Designing a minibinder against a Nonomuraea anti-anti-sigma factor

The target is an anti-anti-sigma factor from the bacterium Nonomuraea, and the sequence used may be a single domain of it. The binder is a helical protein of 67 residues.

Target sequence: MNTTPAPAPVIAAAVEPPEIAPSPITAADRLLRITPLADRAGLRIEGELDCSTLPTLRRALASMTGGAAAGRYCVDLSGLAFIDTGCLRVLVSAAAAVHEGGGDQVLTLRSAIPQVRRLLELTGWHRTPGLHLQASARPG

Starting binder sequence: MSEEDRKIILEIIKRALKYRPSPEEVEEEVKKMSDKEVIDYLMLSSEYIESPEDYRAAKKFIKKYVN

The predicted pose of the binder on its target:
């Protein structure tokens, strides 16, 4: 059943009766949502990537790349509000790993926010084999 | 960037970098930096922040000044 942990609502589960105070039980603030893209191999990331959400990012990337090779993966960052250097390192490493699996395999970061672009330039990680940057796709 | 924010950011960077470079060297370098360069330095230092309070403050400053 498609029950989603809701990052914003005080009341959880769409199918199960909602609880009045679900947050105290989890003790975690869910500011991150990662969902599969509908039209291609990839992920949409919404919210904040920091040390507390890094394990969720690692699992999502492993799941994305663990199936049949798609050749091209897209990570849509249009909903990203924050990223630290450690989480960016994990994204860059995933691109390198995808590339290691085949010369034509790439991971594209779509709609990179200014923080991501700055960090990639400052670190030199924009030059990572298998990493590709794309602005938002706009029909011309 | 306010002078107050700039001083707070400098202290976060000093603590994140610990002994290398020295606090005096960090202070001298930051004095020469533009506001943009100070935020860049904070972003690069952020993975070394061990204090939860400093991490929260750094995140707030990055969100304020990068976007």
């Amino acid at each position: 059943m498609n029950t989603t942990p809701a990052p914003a609502p005080v009341i959880a589960a769409a199918v199960e009766p909602p609880e009045i105070a679900p947050s105290p039980i989890t003790a975690a603030d869910r500011l991150l949502r990662i969902t599969p893209l509908a039209d291609r191999a990839g992920l949409r990331i919404e919210g904040e990537l920091d040390c507390s959400t890094l394990p969720t990012l690692r699992r999502a990337l492993a799941s994305m790349t663990g199936g049949a090779a798609a050749g091209r993966y897209c990570v849509d960052l249009s909903g990203l509000a924050f990223i630290d250097t450690g989480c960016l390192r994990v994204l860059v490493s995933a691109a390198a790993a995808v590339h290691e699996g085949g010369g034509d395999q790439v991971l594209t970061l779509r709609s990179a926010i200014p923080q991501v672009r700055r960090l990639l330039e400052l670190t030199g990680w924009h030059r990572t084999p298998g990493l590709h940057l794309q602005a938002s796709a706009r029909p011309g | 960037m306010s002078e107050e924010d700039r001083k707070i950011i400098l202290e976060i960077i000093k603590r994140a970098l610990k002994y290398r470079p020295s606090p005096e060297e960090v202070e001298e370098e930051v004095k020469k930096m533009s506001d943009k360069e100070v935020i860049d330095y904070l972003m690069l230092s952020s993975e070394y922040i061990e204090s939860p309070e400093d991490y929260r403050a750094a995140k707030k400053f990055i969100k304020k000044y990068v976007n």

The site spans target helices bearing T85, R89, Q115, R118, L119 and L122, and loops bearing E48, D50, F82 and D84. The binder's helix 3 lies mainly against the helices, and its helix 4 mainly against the loops. Every structure and binding outcome here is computed, not measured. Each variant is made from the best design so far and compared with it, and substitutions always refer to the binder.

1. How does L44->N affect binding? It is predicted to impair it. In helix 3, L44 rests against the target's L122, whereas asparagine only grazes the target's T85 and T123. A polar amide is probably a poor partner for this hydrophobic patch. L44 stays.

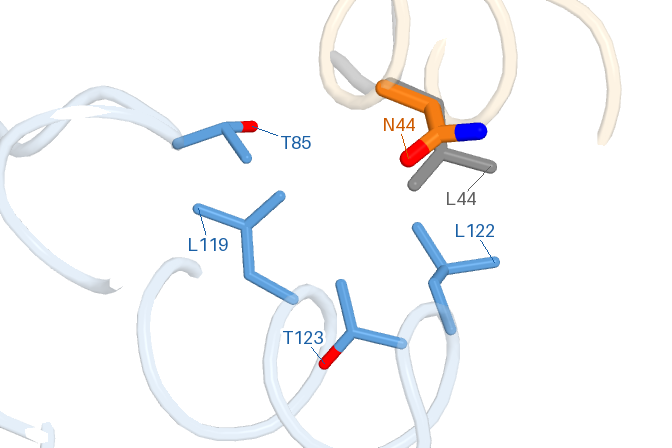
L44->N near the target's T85, L119, L122 and T123, with the old side chain gray, the new one orange and target residues blue. The close-ups each come from a single predicted structure, whose polar contacts are dashed; only those that persist from model to model count as bonds in the text.

2. Does L44->I weaken the interaction? No, the modelled interaction is essentially unaffected. Isoleucine meets the target's L122 just as leucine does, which suggests that the patch tolerates a differently branched hydrocarbon. With nothing gained, leucine is retained.

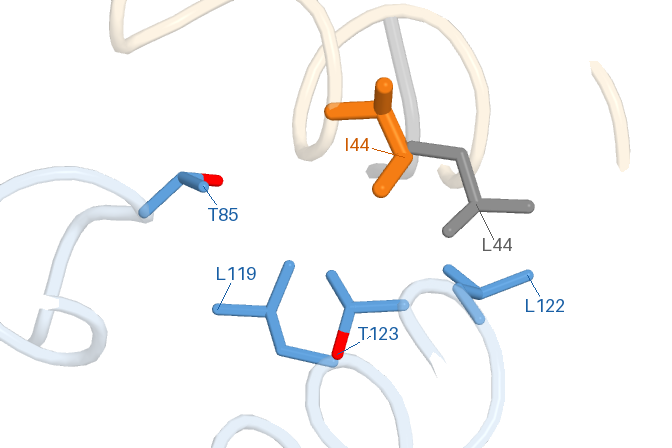
L44->I beside the target's L119 and L122.

3. Does L44->V hurt or help binding? Neither, by prediction. The smaller valine still reaches the target's L122, and the binder's K36 no longer sits close to the like charge of the target's R118. Hydrophobic character seems to matter more than exact shape at position 44. The substitution is not adopted.

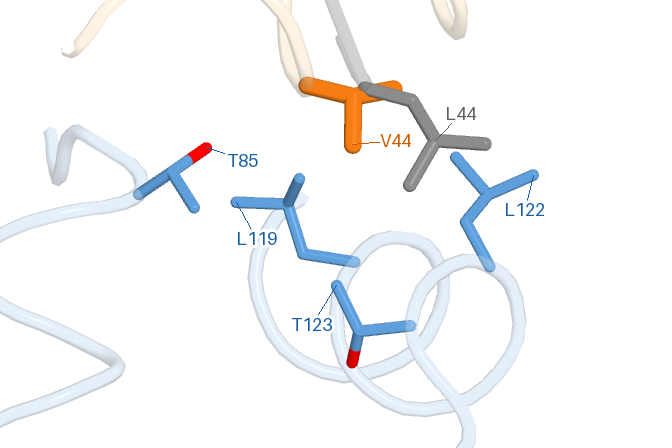
L44->V with the target's T85, L119 and L122.

4. Would the variant with I62->V and V66->N bind less well than the best design so far? No, it is expected to bind about as well. In helix 4, V62 keeps isoleucine's contact with the target's F82 but not with Q115. In the terminal loop, N66 trades contacts with the target's P114 and Q115 for a hydrogen bond to R118, and the binder moves on the site. Gains and losses may cancel, and neither substitution is kept.

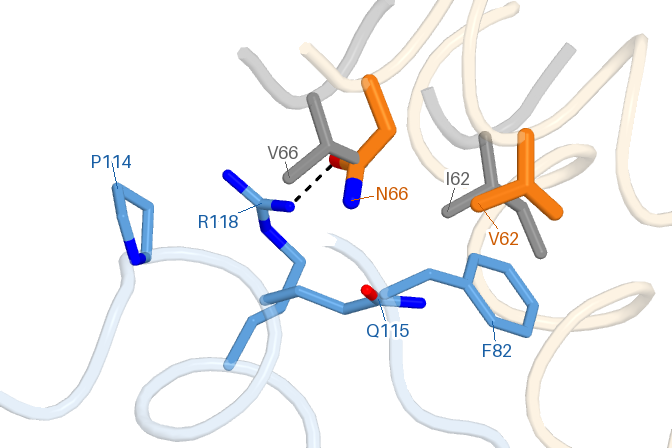
I62->V and V66->N among the target's F82, P114, Q115 and R118.

5. Should I expect P52->Y with V66->M to leave binding intact, or change it? Expect a change for the better. Position 52, in helix 4, has no consistent target contact with either residue. The longer M66 lies against the target's Q115 and R118, where valine met P114 and Q115, while the binder's M43 loses touch with Q115. Methionine's reach may help, but tyrosine could act indirectly, so the credit is shared. Both are carried forward.

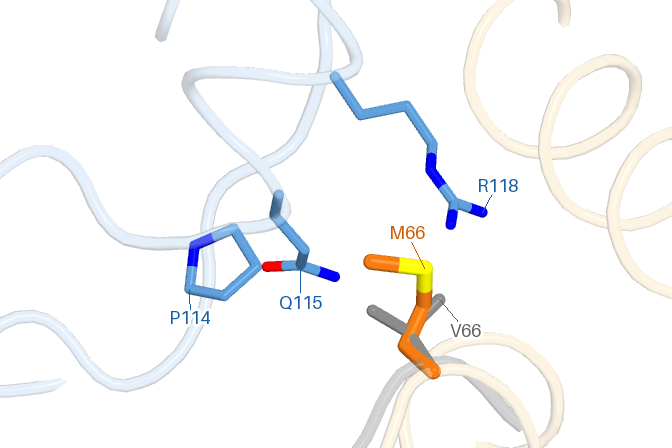
V66->M near the target's P114, Q115 and R118.

6. What does Y55->F do to binding? Predicted binding is impaired. Y55, in helix 4, touches the target's D50 and C51 and hydrogen-bonds to D84 and the backbone of C51. Phenylalanine nestles against D50, F82 and D84 without those bonds, and the binder's M43 regains contact with Q115. These polar loops appear to need the hydroxyl as well as the ring, so Y55 remains.

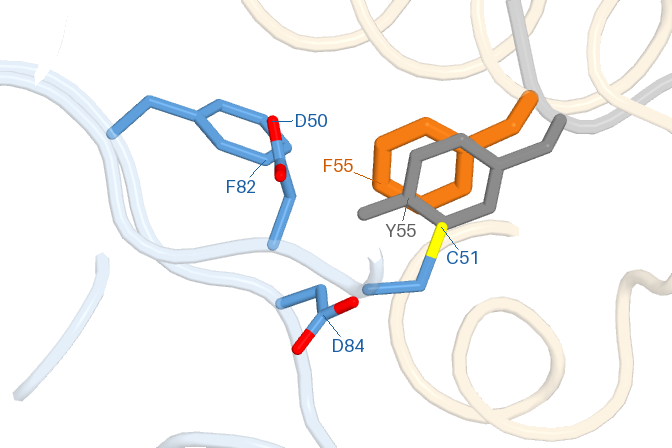
Y55->F among the target's D50, C51, F82 and D84.

7. Does M43->N with I62->V weaken the interaction? No, the computed interaction tightens. In helix 3, N43 preserves methionine's contact with the target's L119 and the bond from its own backbone to T85. Its amide adds hydrogen bonds to the side chain and backbone of T85. V62 meets the target's F82 as isoleucine did, and the binder settles differently. The new bonds are a plausible cause, though neither substitution is tested alone. This becomes the best design so far.

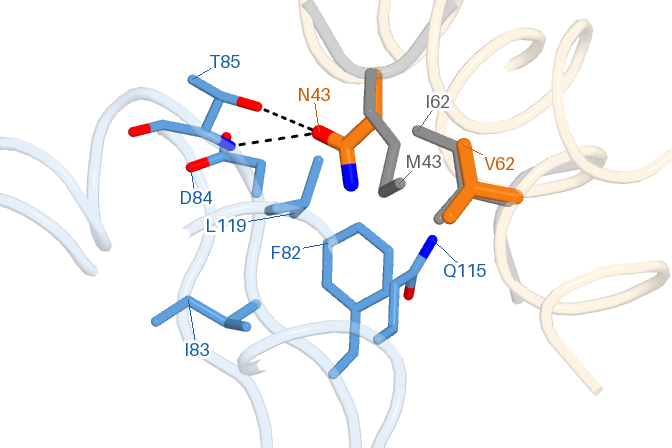
M43->N and I62->V with the target's F82, T85 and L119.

8. Does K59->R with K63->N help or hurt? It is predicted to hurt greatly. Both helix 4 lysines lie against the target's F82, near the like charge of R30, and form salt bridges with E48; K59 also pairs with D50. The variant cannot be placed reliably on the target, so its contacts are unknown and the blame cannot be divided. Both substitutions are dropped.

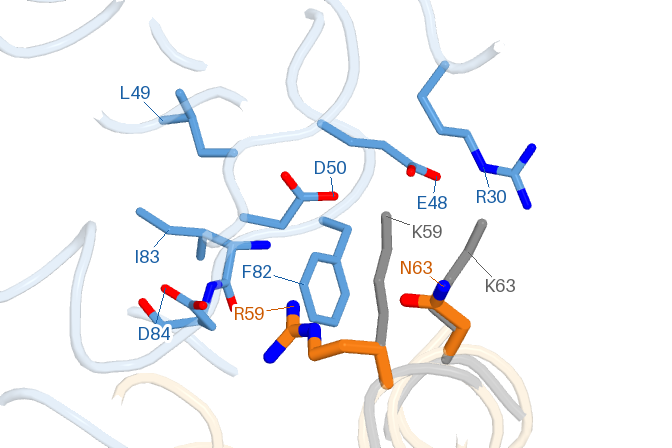
K59->R and K63->N near the target's R30, E48, D50 and F82.

9. Would the variant with K36->D and K59->R bind less well? Yes, far less well in the prediction. K36, in helix 3, touches the target's R118 despite their like charges, so aspartate might look attractive. Yet no dependable binding arrangement emerges. K59->R, which alters the partner of the target's E48 and D50, is shared with the previous variant and is therefore a suspect. Neither substitution is adopted.

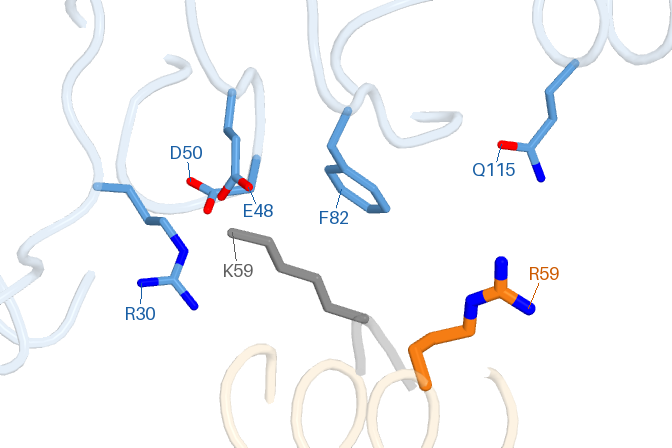
K59->R beside the target's R30, E48, D50 and F82.

10. Should I expect N43->Q with K59->V to change binding? Yes, expect a change for the worse. The binder repositions, and the longer Q43 leaves the target's T85 and L119 to touch T123 and bond to its backbone. Uncharged V59 has no lasting target contact, so the salt bridges to E48 and D50 vanish. The binder's Y55 also loses D50. Either substitution could be responsible, and both are discarded.

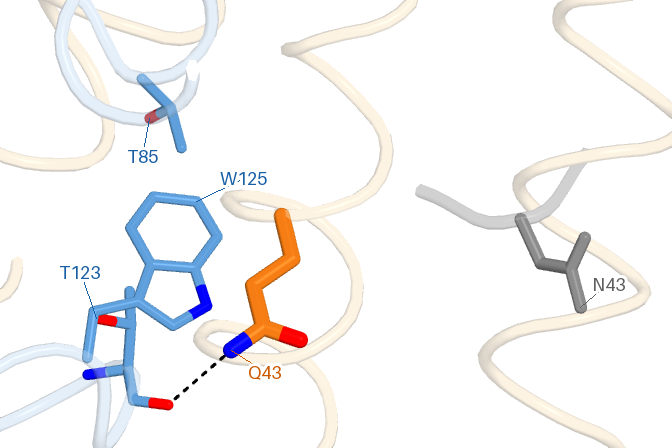
N43->Q with the target's T85, T123 and W125.

11. How does E37->I affect binding? It severely impairs predicted binding. E37, in helix 3, makes no regular target contact, and isoleucine merely brushes the target's R118. However, the binder's N43 loses its side-chain hydrogen bonds to T85. That loss may account for the decline, although the contacts do not show how position 37 causes it. E37 stays.

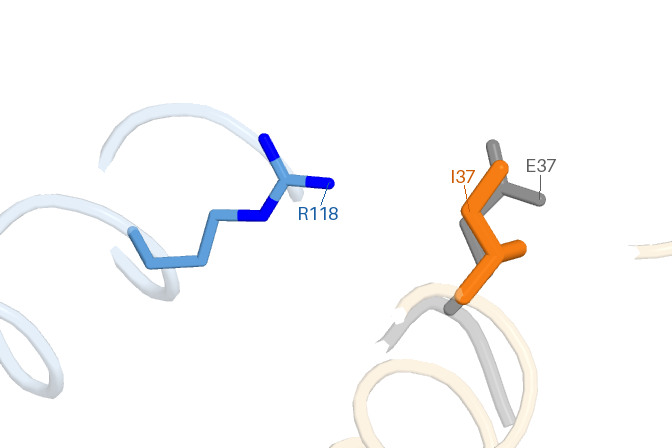
E37->I near the target's R118.

12. Does L44->R weaken the interaction? Yes, the prediction is much weaker, with no trustworthy placement of the binder. L44 now rests against the target's L119. A long, charged side chain presumably suits this hydrophobic surface poorly, consistent with the earlier results for asparagine, isoleucine and valine. Leucine is retained.

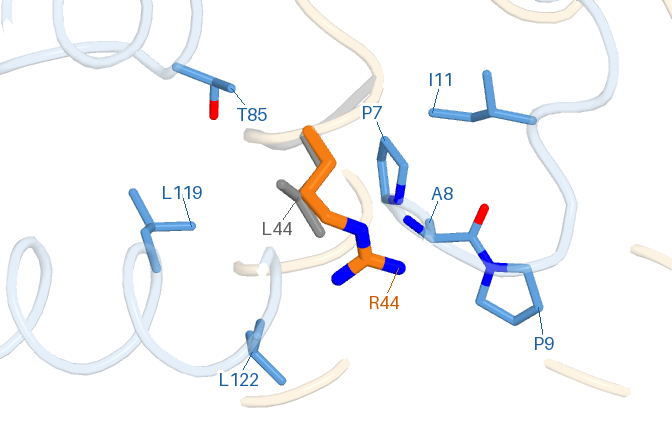
L44->R with the target's T85, L119 and L122.

13. Does K63->L hurt or help? It is predicted to help greatly. Leucine keeps the contact with the target's F82, gives up the salt bridge to E48, and removes a positive charge near R30. Elsewhere, the binder's D40 and N43 gain hydrogen bonds to the target's Q115, and N43 also bonds to the backbone of I83. Relief from repulsion and a nonpolar partner for the aromatic ring likely outweigh the lost salt bridge. L63 is carried forward.

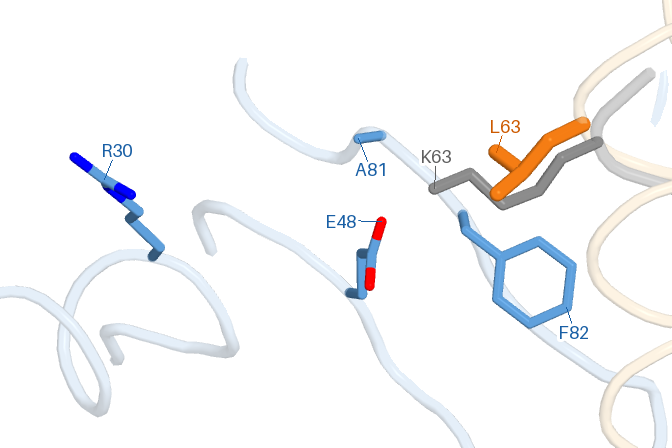
K63->L among the target's R30, E48, A81 and F82.

14. Would the K59->R variant bind less well than the best design so far? Yes, it is expected to bind far less well. Arginine still meets the target's E48 and F82 but loses the salt bridge to D50, and the binder is displaced. Binder V62 gains contact with Q115, but K36 loses R118, D40 loses its bond to Q115, and N43 its bond to the I83 backbone. Tested alone, arginine shows that charge is not enough: its broad tip probably fits less well between the acids. K59 stays.

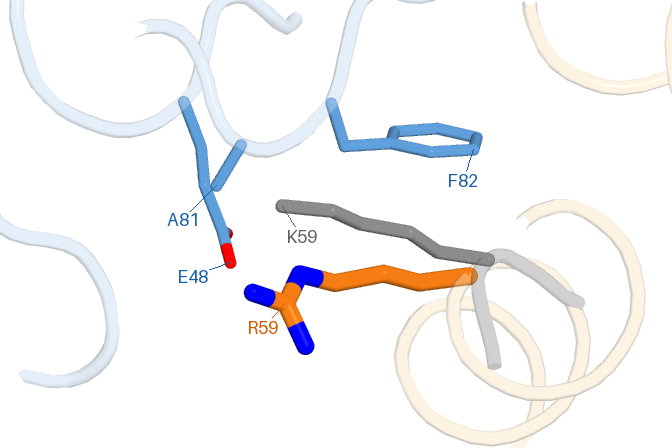
K59->R beside the target's E48, A81 and F82.

15. Should I expect S46->I to leave binding intact? No, expect it to become much worse. S46, in helix 3, only skims the target's D84 and T85, whereas isoleucine presses against D84. The binder's E47 gains a hydrogen bond to T85, but N43 loses its contact with D84 and its side-chain bonds to T85. The added bulk seems to crowd N43 out of position, and serine is kept.

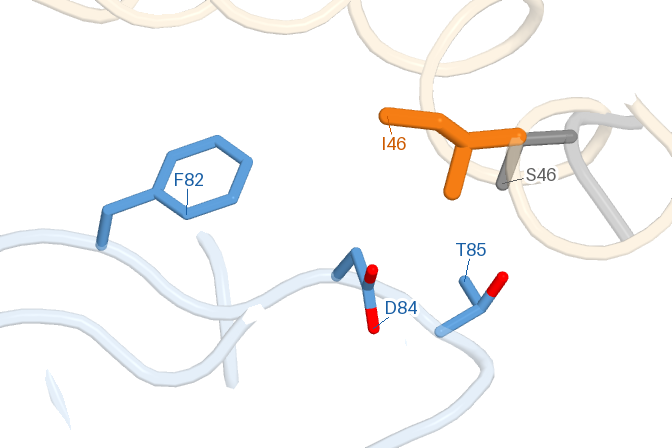
S46->I near the target's F82, D84 and T85.

16. What does M66->L do to binding? It sharply impairs modelled binding. M66 now touches the target's I113 and bonds through its backbone to R118. Leucine touches I113 and Q115, but that bond disappears and the binder sits differently. The shorter, branched side chain may hold the terminal loop less favorably. M66 remains.

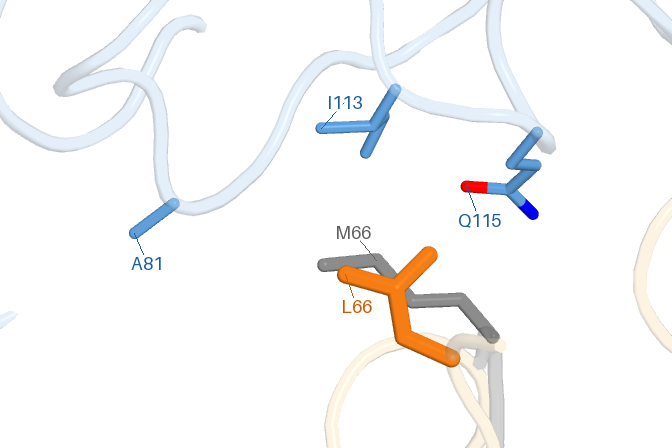
M66->L with the target's A81, I113 and Q115.

17. Does D40->M with L44->N weaken the interaction? Yes, drastically in the prediction, which yields no credible bound arrangement. D40, in helix 3, forms a salt bridge with the target's R118, bonds to Q115 and touches L122, while L44 covers L119 and L122. Methionine lacks the charge, and asparagine was already unfavorable in variant 1, so both may contribute. Neither is kept.

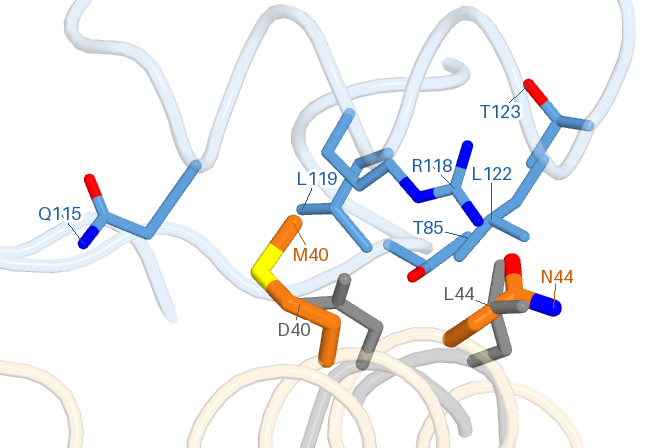
D40->M and L44->N facing the target's Q115, R118, L119 and L122.

18. Does I39->F with N67->L help or hurt? It is predicted to hurt badly, leaving the binder's position uncertain. I39, in helix 3, has only a glancing contact with the target's Q115, and the terminal N67 has no persistent one. These sparse contacts do not explain the result. Both substitutions are dropped.

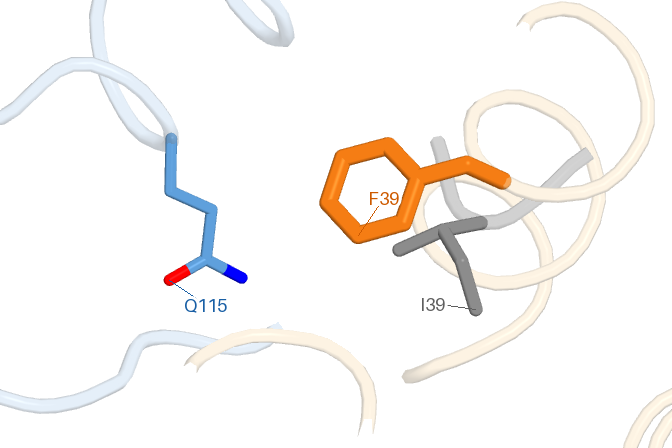
I39->F near the target's Q115.

19. Would the variant with N43->M and L63->K bind less well? Yes, far less well by computation. Both positions revert to their starting residues. M43 touches the target's Q115 and L119 and keeps its backbone bond to T85, but cannot make asparagine's side-chain bonds to I83, T85 and Q115. K63 recovers the salt bridge with the target's E48. The binder shifts, its D40 and M66 lose their bonds to Q115 and R118 respectively, and L44 leaves L119. The reversions are not separated, though the result agrees with variants 7 and 13. Neither is adopted.

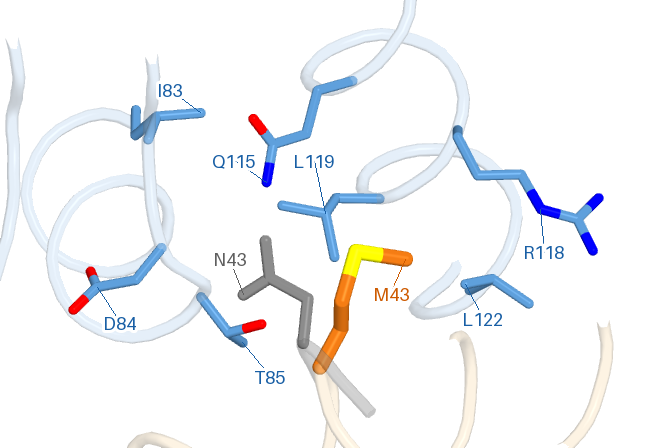
N43->M among the target's I83, D84, T85, Q115 and L119.

The best design overall is variant 13, which carries M43->N, P52->Y, I62->V, K63->L and V66->M. Its interface is modelled with confidence, and it is predicted to bind far better than the starting design.

Final binder sequence: MSEEDRKIILEIIKRALKYRPSPEEVEEEVKKMSDKEVIDYLNLSSEYIESYEDYRAAKKFVLKYMN

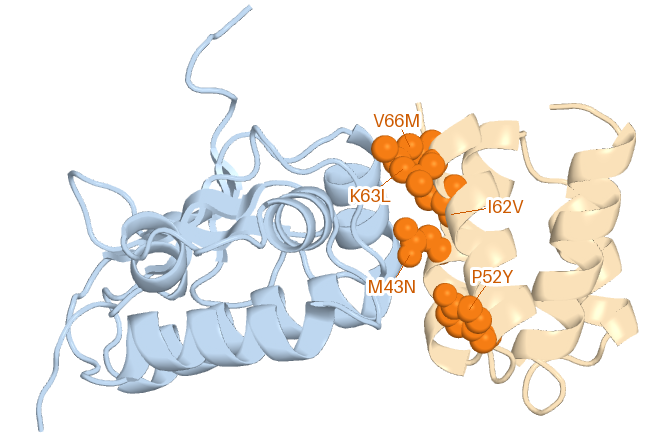
The final complex, with the target pale blue, the binder pale orange and side chains that differ from the start shown as orange spheres.

Along the binder's helix 3, the predictions favor a short amide at 43, bonding to the target's I83, T85 and Q115, and an aliphatic residue at 44 against L119 and L122. A small residue at 46 appears to leave room for those bonds. D40 and E47 complement the target's R118 and R89, though neither is tested alone.

Along helix 4, they favor tyrosine at 55, for its hydroxyl, and lysine at 59, bridging the target's E48 and D50. Nonpolar residues at 62 and 63 cover the target's F82, and in the terminal loop methionine at 66 is preferred to leucine.

The predictions argue against polar or charged residues at 44, bulk at 46, arginine at 59 and a positive charge at 63 near the target's R30. They also caution against isoleucine at 37, which disturbs the hydrogen bonds of N43 from outside the main interface.